Substitutions in a nanobody against a GAF domain-containing protein

Target, a GAF domain-containing protein (possibly a single domain of it): MMHDYQAMIDQLRESLNVDFIGLAMPSDLILQTDIHWRYVSGETNERYKKIELKKGKGVAGIVIKTGRDWIELDIESSSLQTHLFDFPIIRFEKLTNFIAVPLWKYNKVAAVLLIGNRSKRPFTLTMHEQLKTSIEQGLGAFYRKDVINSVKA

Starting nanobody: QVQLVESGGGLVQAGGSLRLSCAASERIDDFQVMGWFRQAPGKEREFVAAIRIVLDITDYADSVKGRFTISRDNNKNTISLQMNSLKPEDTAVYYCAAQDDLRYPYREEYYDHWGQGTQVTVSS

Here is the predicted structure of the unmutated complex.
Amino acid sequence: MMHDYQAMIDQLRESLNVDFIGLAMPSDLILQTDIHWRYVSGETNERYKKIELKKGKGVAGIVIKTGRDWIELDIESSSLQTHLFDFPIIRFEKLTNFIAVPLWKYNKVAAVLLIGNRSKRPFTLTMHEQLKTSIEQGLGAFYRKDVINSVKA
Amino acid sequence: QVQLVESGGGLVQAGGSLRLSCAASERIDDFQVMGWFRQAPGKEREFVAAIRIVLDITDYADSVKGRFTISRDNNKNTISLQMNSLKPEDTAVYYCAAQDDLRYPYREEYYDHWGQGTQVTVSS
């Protein structure tokens, strides 16, 4: 089954009314590395194509490593703004906030969906819930996993 | 159940120093963010400092920048807050807190686990 991920994220960007959406995927699913932004919507240039991340690096690499949502409401007011060299998608697309969430396949994080705005345009108060509702049934071949149980024994 | 226990509070004269510690019942590496909040009588609880564990990046409220330092000690399974050049306006109950997810560290509603608090009183 072939999925039109570009059409899916274009529609999602419209419905969520955000400036940018990116969908990153590792080329090596076993090691969850060689991560690229495979599809983008609302991009301002093509520099995202040159981004290559390892697990644990960049926004997508961190989300793949942690398997957890990452929410930044105001990058400029946080210490993250002094580390933007480590986060090329933020720098290249000039994002001032973002929400990034993992997507699953074969019981592994297999994609990262990022939404973000520019020029200090804030998210709505319910944006994170709206995003989760929009992808509740998954996105193409990827699914949302219920909270991963990380409790000890 | 996650438990966070603060220690190190007390009475100190203005210009002095205190070091707060927060012991966690789980490994520090199991959290994405750990930090400190404080609440003075009659005021809203406010952000003081946080460390994004996986990024090893620290954040500070403007009112404490340059005077307070957050740090972690994996050997003791604690985080600490070194408070220097204390002022009477630093008087508050200080709370240790932790997030399971990597969320914006300045919003208290994003923290999943909280300690009971420790009193810091700065006399002038």
């Amino acid at each position: 089954m072939m999925h039109d991920y570009q059409a899916m994220i274009d529609q999602l960007r419209e419905s969520l009314n955000v400036d940018f959406i990116g969908l990153a995927m590792p080329s090596d699913l076993i090691l969850q590395t060689d991560i690229h932004w495979r599809y983008v919507s609302g991009e301002t240039n093509e520099r995202y194509k040159k981004i290559e991340l390892k697990k644990g690096k960049g926004v997508a690499g961190i989300v793949i490593k942690t398997g957890r949502d990452w929410i930044e409401l105001d990058i400029e007011s946080s210490s993250l703004q002094t580390h933007l060299f480590d986060f090329p998608i933020i720098r290249f697309e000039k994002l001032t906030n973002f929400i990034a969430v993992p997507l699953w396949k074969y019981n592994k994080v297999a994609a990262v969906l990022l939404i973000g705005n520019r020029s200090k345009r804030p998210f709505t108060l319910t944006m994170h819930e709206q995003l989760k509702t929009s992808i509740e049934q998954g996105l193409g071949a990827f699914y949302r996993k219920d909270v991963i149980n990380s409790v000890k024994a | 159940q996650v438990q966070l226990v603060e220690s190190g509070g007390g009475l100190v004269q203005a210009g002095g120093s205190l070091r707060l510690s927060c012991a966690a019942s789980e490994r520090i590496d199991d959290f994405q963010v750990m930090g400190w909040f404080r609440q003075a009588p009659g005021k809203e609880r406010e952000f003081v400092a946080a460390i994004r564990i996986v990024l090893d990046i620290t954040d500070y409220a403007d009112s404490v920048k340059g005077r307070f330092t957050i740090s972690r000690d994996n050997n003791k399974n604690t985080i600490s807050l070194q408070m220097n050049s204390l002022k009477p306006e630093d008087t508050a109950v200080y709370y240790c807190a932790a997030q399971d997810d990597l969320r914006y560290p300045y919003r208290e509603e994003y923290y999943d686990h909280w300690g009971q608090g420790t009193q810091v009183t700065v006399s002038s």

The site centered on a target strand, Trp70 to Glu72. Helical Ile62 and Thr66 and loop residues Arg68 and Asp69 preceded it. After it came a loop bearing Leu73 and Asp74, then a largely helical stretch from Ser77 to His83. The nanobody met this surface mainly through its CDR2 and CDR3 loops. Numbering is sequential along each chain and follows no antibody scheme.

Nothing was measured: all structures and outcomes were computed predictions. Each mutant was built on and compared with the reference, the best design up to that point, and its substitutions were kept only if it became the new reference.

1. The first mutant had valine in place of Tyr110, a CDR3 residue that rested on target Leu73. The predicted effect on binding was unfavorable. Valine touched target Leu125 instead, binder Asp101 lost its salt bridge to target Arg68, and binder Tyr104 drew away from target Glu72 and Asp74. The large ring may have helped hold the rest of CDR3 in position.

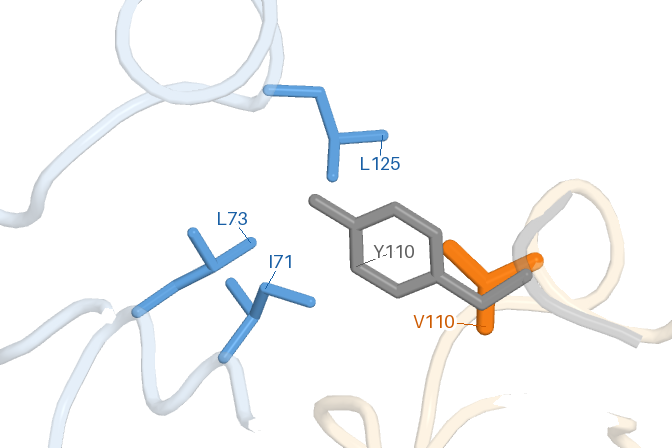
Valine in place of Tyr110 near target Ile71, Leu73 and Leu125, with the old side chain gray, the new one orange and target residues blue. Dashes in these pictures mark polar contacts in a single prediction; some don't hold up in repeat predictions, and the text doesn't count them.

2. This mutant combined phenylalanine in place of Leu102 with serine in place of Arg107, both in CDR3. Leu102 had formed backbone-to-backbone hydrogen bonds with target Asp69 and Ile71 and lain against target Trp70, while Arg107 had touched target Leu73. The variant was expected to bind far less tightly than the reference. No reliable bound arrangement emerged, so the loss could not be traced to either substitution.

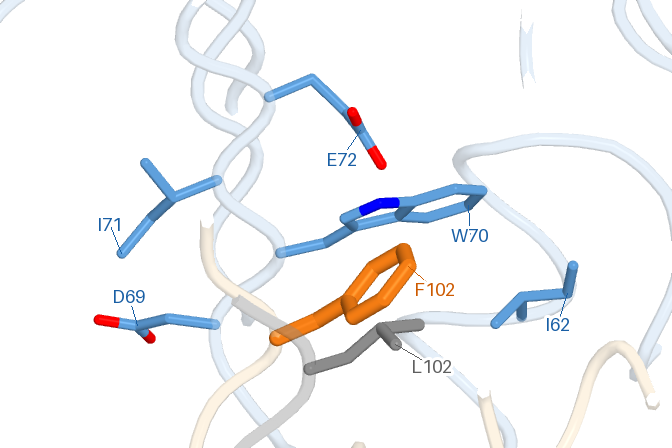
Phenylalanine in place of Leu102, with target Ile62 and Asp69 to Glu72.

3. Next came glycine in place of Asp100 and arginine in place of Tyr104, again in CDR3. Asp100 had only grazed target Arg68. Tyr104 had paired its backbone with target Ile71, covered target Glu72 to Asp74 and hydrogen-bonded to target Ser77. The computed consequence for complex formation was a large loss. The nanobody could not be placed with confidence. Losing the ring or loosening the loop with glycine could each have contributed.

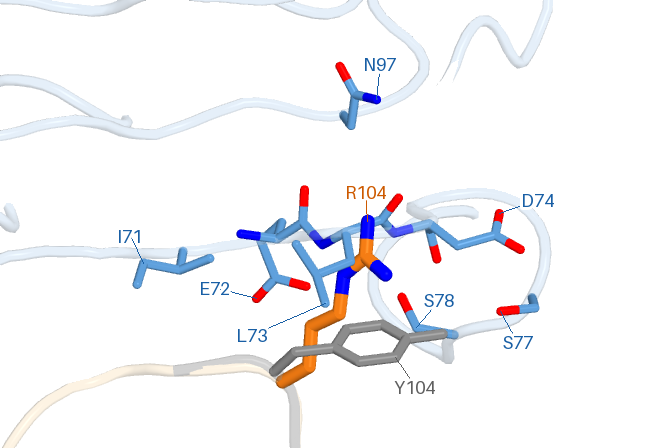
Arginine in place of Tyr104, overlaid on the earlier design's pose, with target Ile71 to Asp74, Ser77 and Ser78.

4. In CDR2, threonine was put in place of Val54, which had lain against target Ile62, Lys65 and Thr66. In the modelled complex, the change was about neutral for affinity, and valine stayed. Threonine only brushed target Ile62 and Thr66. Its similar size and branching may have sufficed, suggesting that close packing here added little.

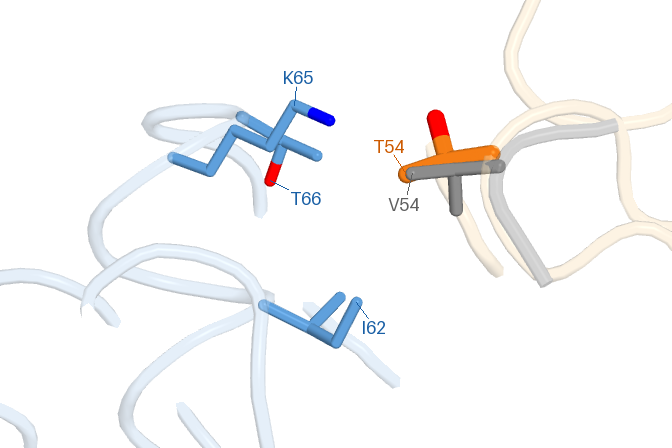
Threonine in place of Val54, beside target Ile62, Lys65 and Thr66.

5. In CDR1, glycine went in place of Gln32, which had leaned on target Thr66. The calculations indicated that this favored complex formation, and the mutant became the reference. Glycine made no lasting target contact, but binder Ile57 gained one with target Ser79. Removing the side chain may have let neighboring loops settle, although the contacts alone did not explain the gain.

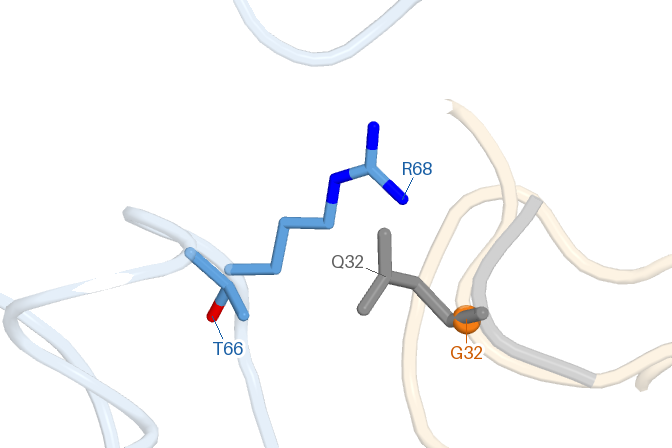
Glycine in place of Gln32, near target Thr66 and Arg68.

6. Phenylalanine in place of Leu102 was then tried alone, at the position that lay on target Trp70 and bonded to the backbone of target Asp69 and Ile71. After this substitution, the nanobody was predicted to bind more loosely. Those contacts all survived, and the ring also reached target Thr66. The extra contact brought no benefit, perhaps because a rigid ring fitted less comfortably than leucine.

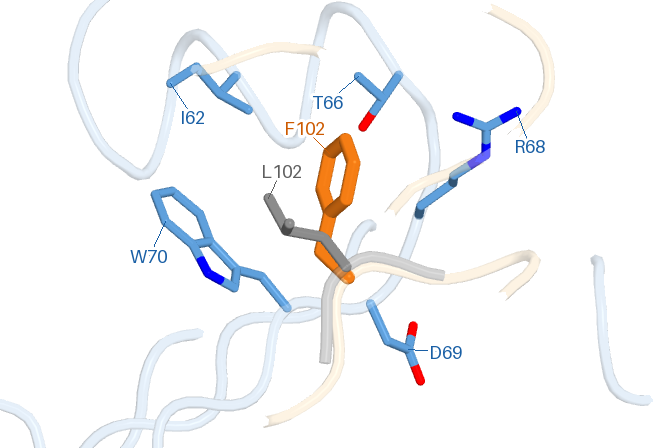
Phenylalanine in place of Leu102, among target Ile62, Thr66, Arg68, Asp69 and Trp70.

7. This mutant had asparagine in place of Asp59, a CDR2 residue that touched target Ser79 and hydrogen-bonded to both its backbone and side chain. The predicted effect was strongly unfavorable. No trustworthy complex was obtained. A carboxylate can accept hydrogen bonds on both oxygens, whereas asparagine trades one for a donor and loses the charge, which probably spoiled the grip on that serine.

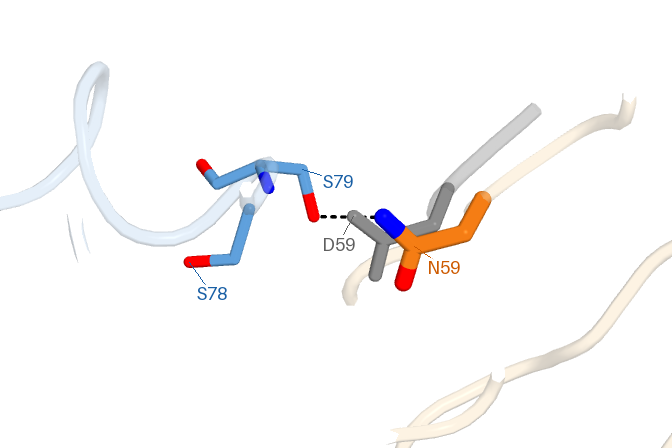
Asparagine in place of Asp59, beside target Ser78 and Ser79.

8. Glutamate went in place of Asp100, whose backbone in this reference hydrogen-bonded to target Arg68. The variant was expected to bind about as well as the reference, so aspartate stayed. The bond persisted, as seemed reasonable for a backbone contact that need not depend on side-chain length.

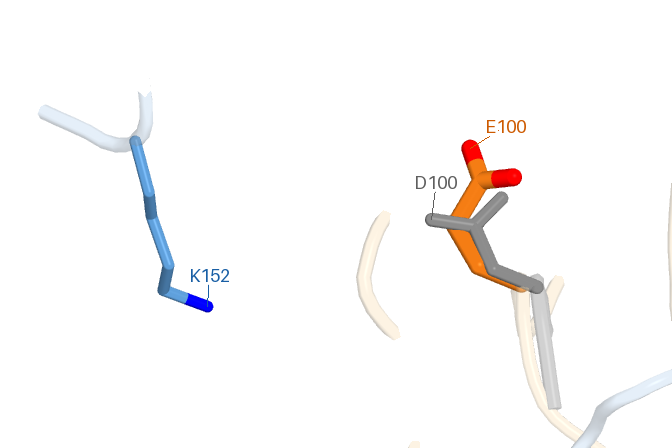
Glutamate in place of Asp100, with target Lys152.

9. Two CDR2 substitutions came together: isoleucine in place of Leu55 and leucine in place of Ile57. Leu55 had touched target Ile62, Trp70 and Phe87, and Ile57 had touched target Ser79 and His83. The computed result was a gain in complex formation, and both entered the reference. Ile55 gave up only target Phe87, while Leu57 added target Leu80. Binder Val54 and Tyr110 gained contacts with target Arg68 and Ile71, respectively, as binder Thr58 and Tyr106 lost theirs with target Ser79 and Ser78. Shifting the branch points probably improved the hydrophobic fit, though neither substitution could be credited alone.

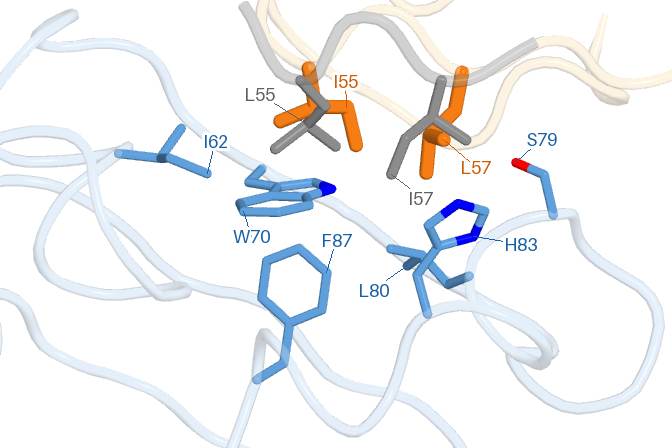
Isoleucine in place of Leu55 and leucine in place of Ile57, with target Ile62, Trp70, Ser79, Leu80, His83 and Phe87.

10. Leucine was put in place of Asp101, which had lain against target Asp69 and hydrogen-bonded to its backbone, bringing two negative charges close. This was modelled as a sharply affinity-reducing change. The nanobody's placement became uncertain. The hydrogen bond, or simply a polar side chain here, seemingly mattered more than relief from charge repulsion.

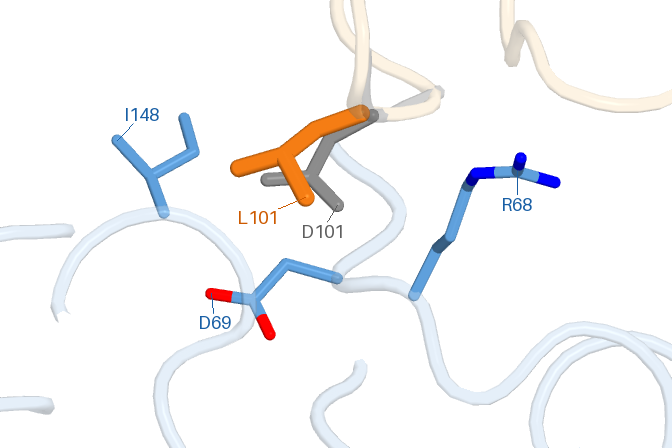
Leucine in place of Asp101, near target Arg68, Asp69 and Ile148.

11. This mutant paired leucine in place of Ile55 with phenylalanine in place of Leu102. Both old residues had touched target Trp70, with Ile55 also meeting target Ile62 and Leu102 bonding to the target backbone. The calculations indicated that the pair strongly disfavored complex formation. Both positions kept their contacts and the ring added target Ile62, but binder Val54 left target Arg68 and binder Arg107 left target Leu73. Extra bulk near the tryptophan may have displaced both loops.

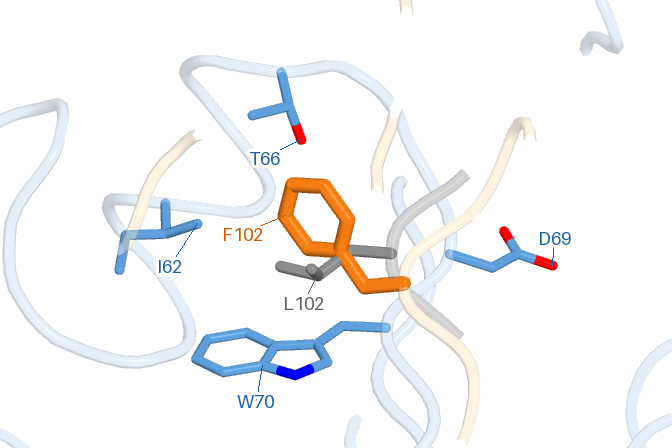
Phenylalanine in place of Leu102, with target Ile62, Thr66, Asp69 and Trp70.

12. Isoleucine in place of Leu57 accompanied phenylalanine in place of Leu102. Leu57 had covered target Ser79, Leu80 and His83, while Leu102 had held target Asp69 to Ile71. With both substitutions, the nanobody was predicted to bind much more loosely. Ile57 retained only target His83. Phe102 touched target Ile62, Arg68 and Trp70 but lacked the backbone bonds, so damage in either loop could have been responsible.

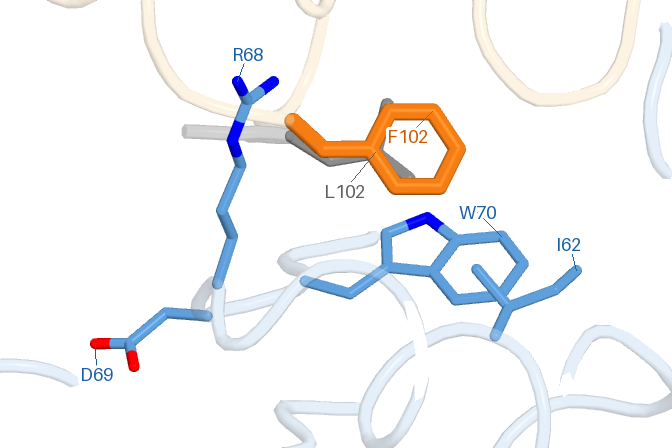
Phenylalanine in place of Leu102, beside target Ile62, Arg68, Asp69 and Trp70.

13. Phenylalanine in place of Leu102 was tried alone again, now alongside binder Ile55 and Leu57. Leu102 had the same hold on target Asp69, Trp70 and Ile71 as before. The predicted effect was strongly unfavorable. Only the contact with target Trp70 remained at this position, suggesting that the ring hindered backbone pairing. This substitution alone could therefore have accounted for the previous two outcomes, leaving its partners' effects unresolved.

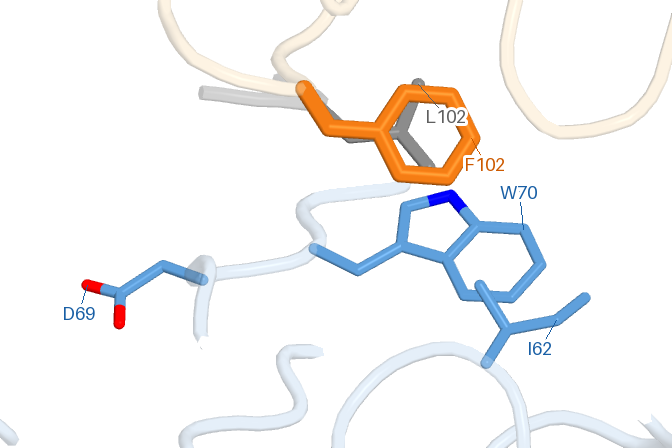
Phenylalanine in place of Leu102, near target Ile62, Asp69 and Trp70.

14. Tryptophan went in place of Tyr104, which had lain along target Ile71 to Asp74 and paired with the backbone of target Ile71. The variant was expected to bind more tightly and became the reference. Trp104 kept the backbone bond while its packing shifted off target Ile71 to include target Ser78, and binder Asp101 gained contact with target Arg68. The broader ring probably covered this target loop better.

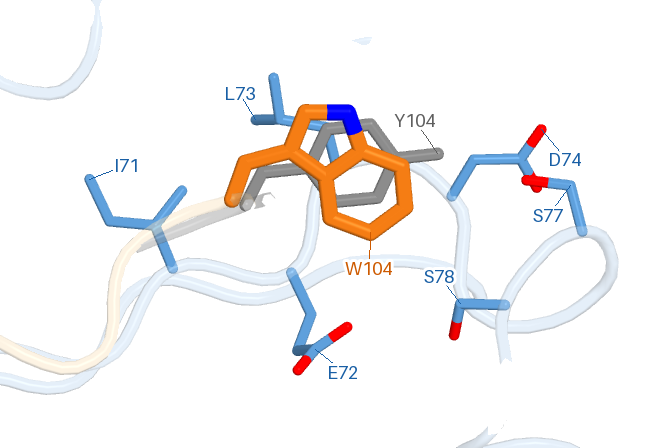
Tryptophan in place of Tyr104, with target Ile71 to Asp74, Ser77 and Ser78.

15. In CDR1, glutamate was put in place of Asp29, which had only skimmed target Arg68. This made no clear difference to computed complex formation, and aspartate stayed. Glutamate's contact was just as faint, consistent with a position at the rim of the interface.

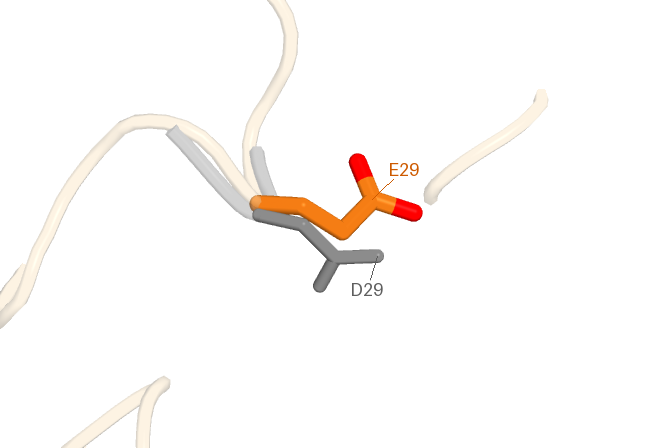
Glutamate in place of Asp29, with no target residue near enough to draw.

16. This mutant had valine in place of Ile55 and asparagine in place of Trp104. Ile55 had rested on target Ile62 and Trp70, while Trp104 had bonded to target Ile71 and covered target Glu72 to Asp74 and Ser78. The pair greatly reduced modelled affinity. No dependable bound structure was found. Both side chains shrank, so lost packing was plausible, but their effects could not be separated.

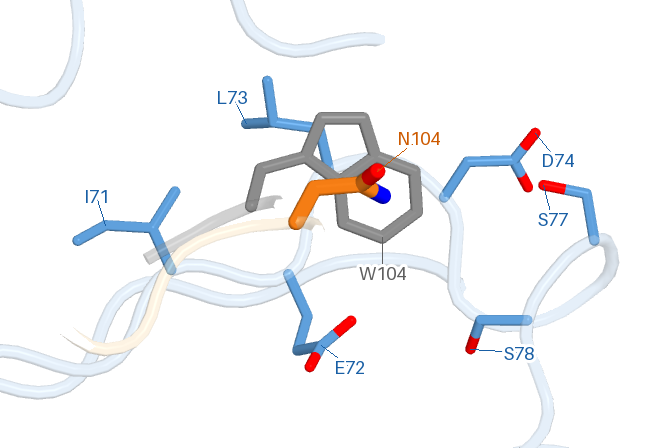
Asparagine in place of Trp104, with target Ile71 to Asp74, Ser77 and Ser78.

17. In CDR2, lysine in place of Arg52 came with serine in place of Thr58. Arg52 had formed a salt bridge with target Glu72 and a hydrogen bond with target Ser79, which Thr58 scarcely reached. The calculations indicated that the pair strongly disfavored complex formation. Lysine kept both interactions and added a bond to target Ser78, and Ser58 remained marginal. Binder Val54 and Asp101 stopped packing against target Arg68, but the local contacts did not explain so large a loss.

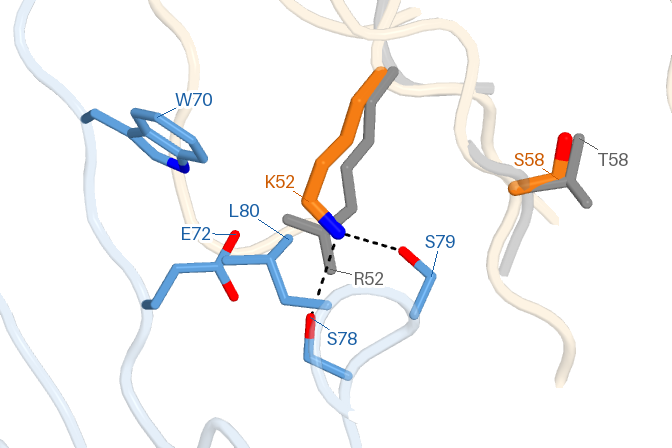
Lysine in place of Arg52 and serine in place of Thr58, with target Trp70, Glu72 and Ser78 to Leu80.

18. Alanine in place of Ile55 was combined with methionine in place of Leu102. Ile55 had touched target Ile62 and Trp70, and Leu102 had held target Asp69 to Ile71. Afterward, the nanobody was predicted to bind far more loosely. Met102 preserved leucine's contacts, but Ala55 no longer reached target Ile62. Packing against target Arg68 and between binder Leu57 and target Ser79 was also lost, although binder Thr58 regained its backbone bond to that serine. An underfilled hydrophobic patch was one possible cause, and methionine may also have contributed.

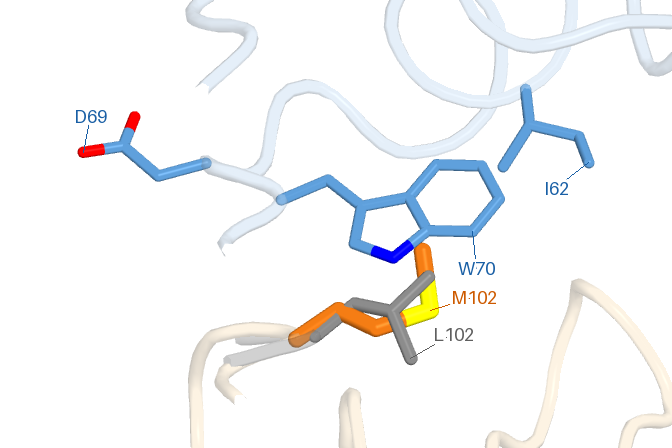
Methionine in place of Leu102, near target Ile62, Asp69 and Trp70.

The best design was mutant 14, which carried Gly32, Ile55, Leu57 and Trp104. Its interface was modelled with confidence, and it was predicted to bind far better than the starting nanobody.

Final nanobody: QVQLVESGGGLVQAGGSLRLSCAASERIDDFGVMGWFRQAPGKEREFVAAIRIVIDLTDYADSVKGRFTISRDNNKNTISLQMNSLKPEDTAVYYCAAQDDLRWPYREEYYDHWGQGTQVTVSS

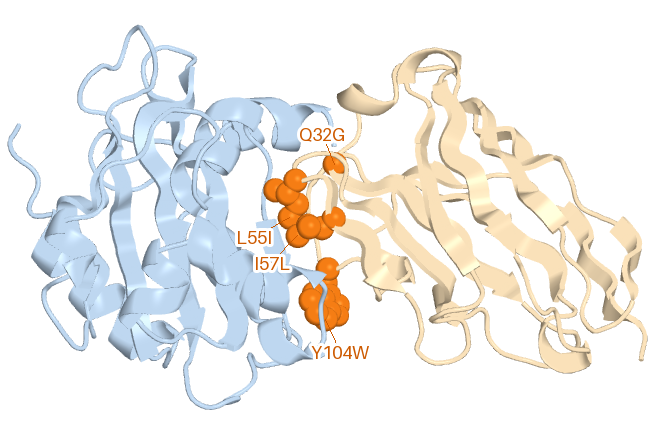
The whole final complex, with the target pale blue, the nanobody pale orange and side chains that differ from the start as orange spheres.

The predictions favored a binder whose CDR3 paired with the backbone of target Asp69 and Ile71 through positions 102 and 104. These neighbors had different needs: leucine suited 102, against target Trp70, whereas 104 suited a large aromatic, with tryptophan ahead of tyrosine. In CDR2, the favored set was Ile55 and Leu57 as branched hydrophobic partners for target Ile62, Trp70 and Leu80, with Arg52 facing target Glu72 and Asp59 gripping target Ser79. Glycine was preferred to glutamine at binder position 32, while conservative substitutions at 29, 54 and 100 made little difference.

The predictions argued most directly against phenylalanine at binder position 102, asparagine at 59, leucine at 101 and valine at 110. Smaller residues at 55, nonaromatic residues at 104 and lysine at 52 also fared badly, but only in double mutants, so those warnings were less certain.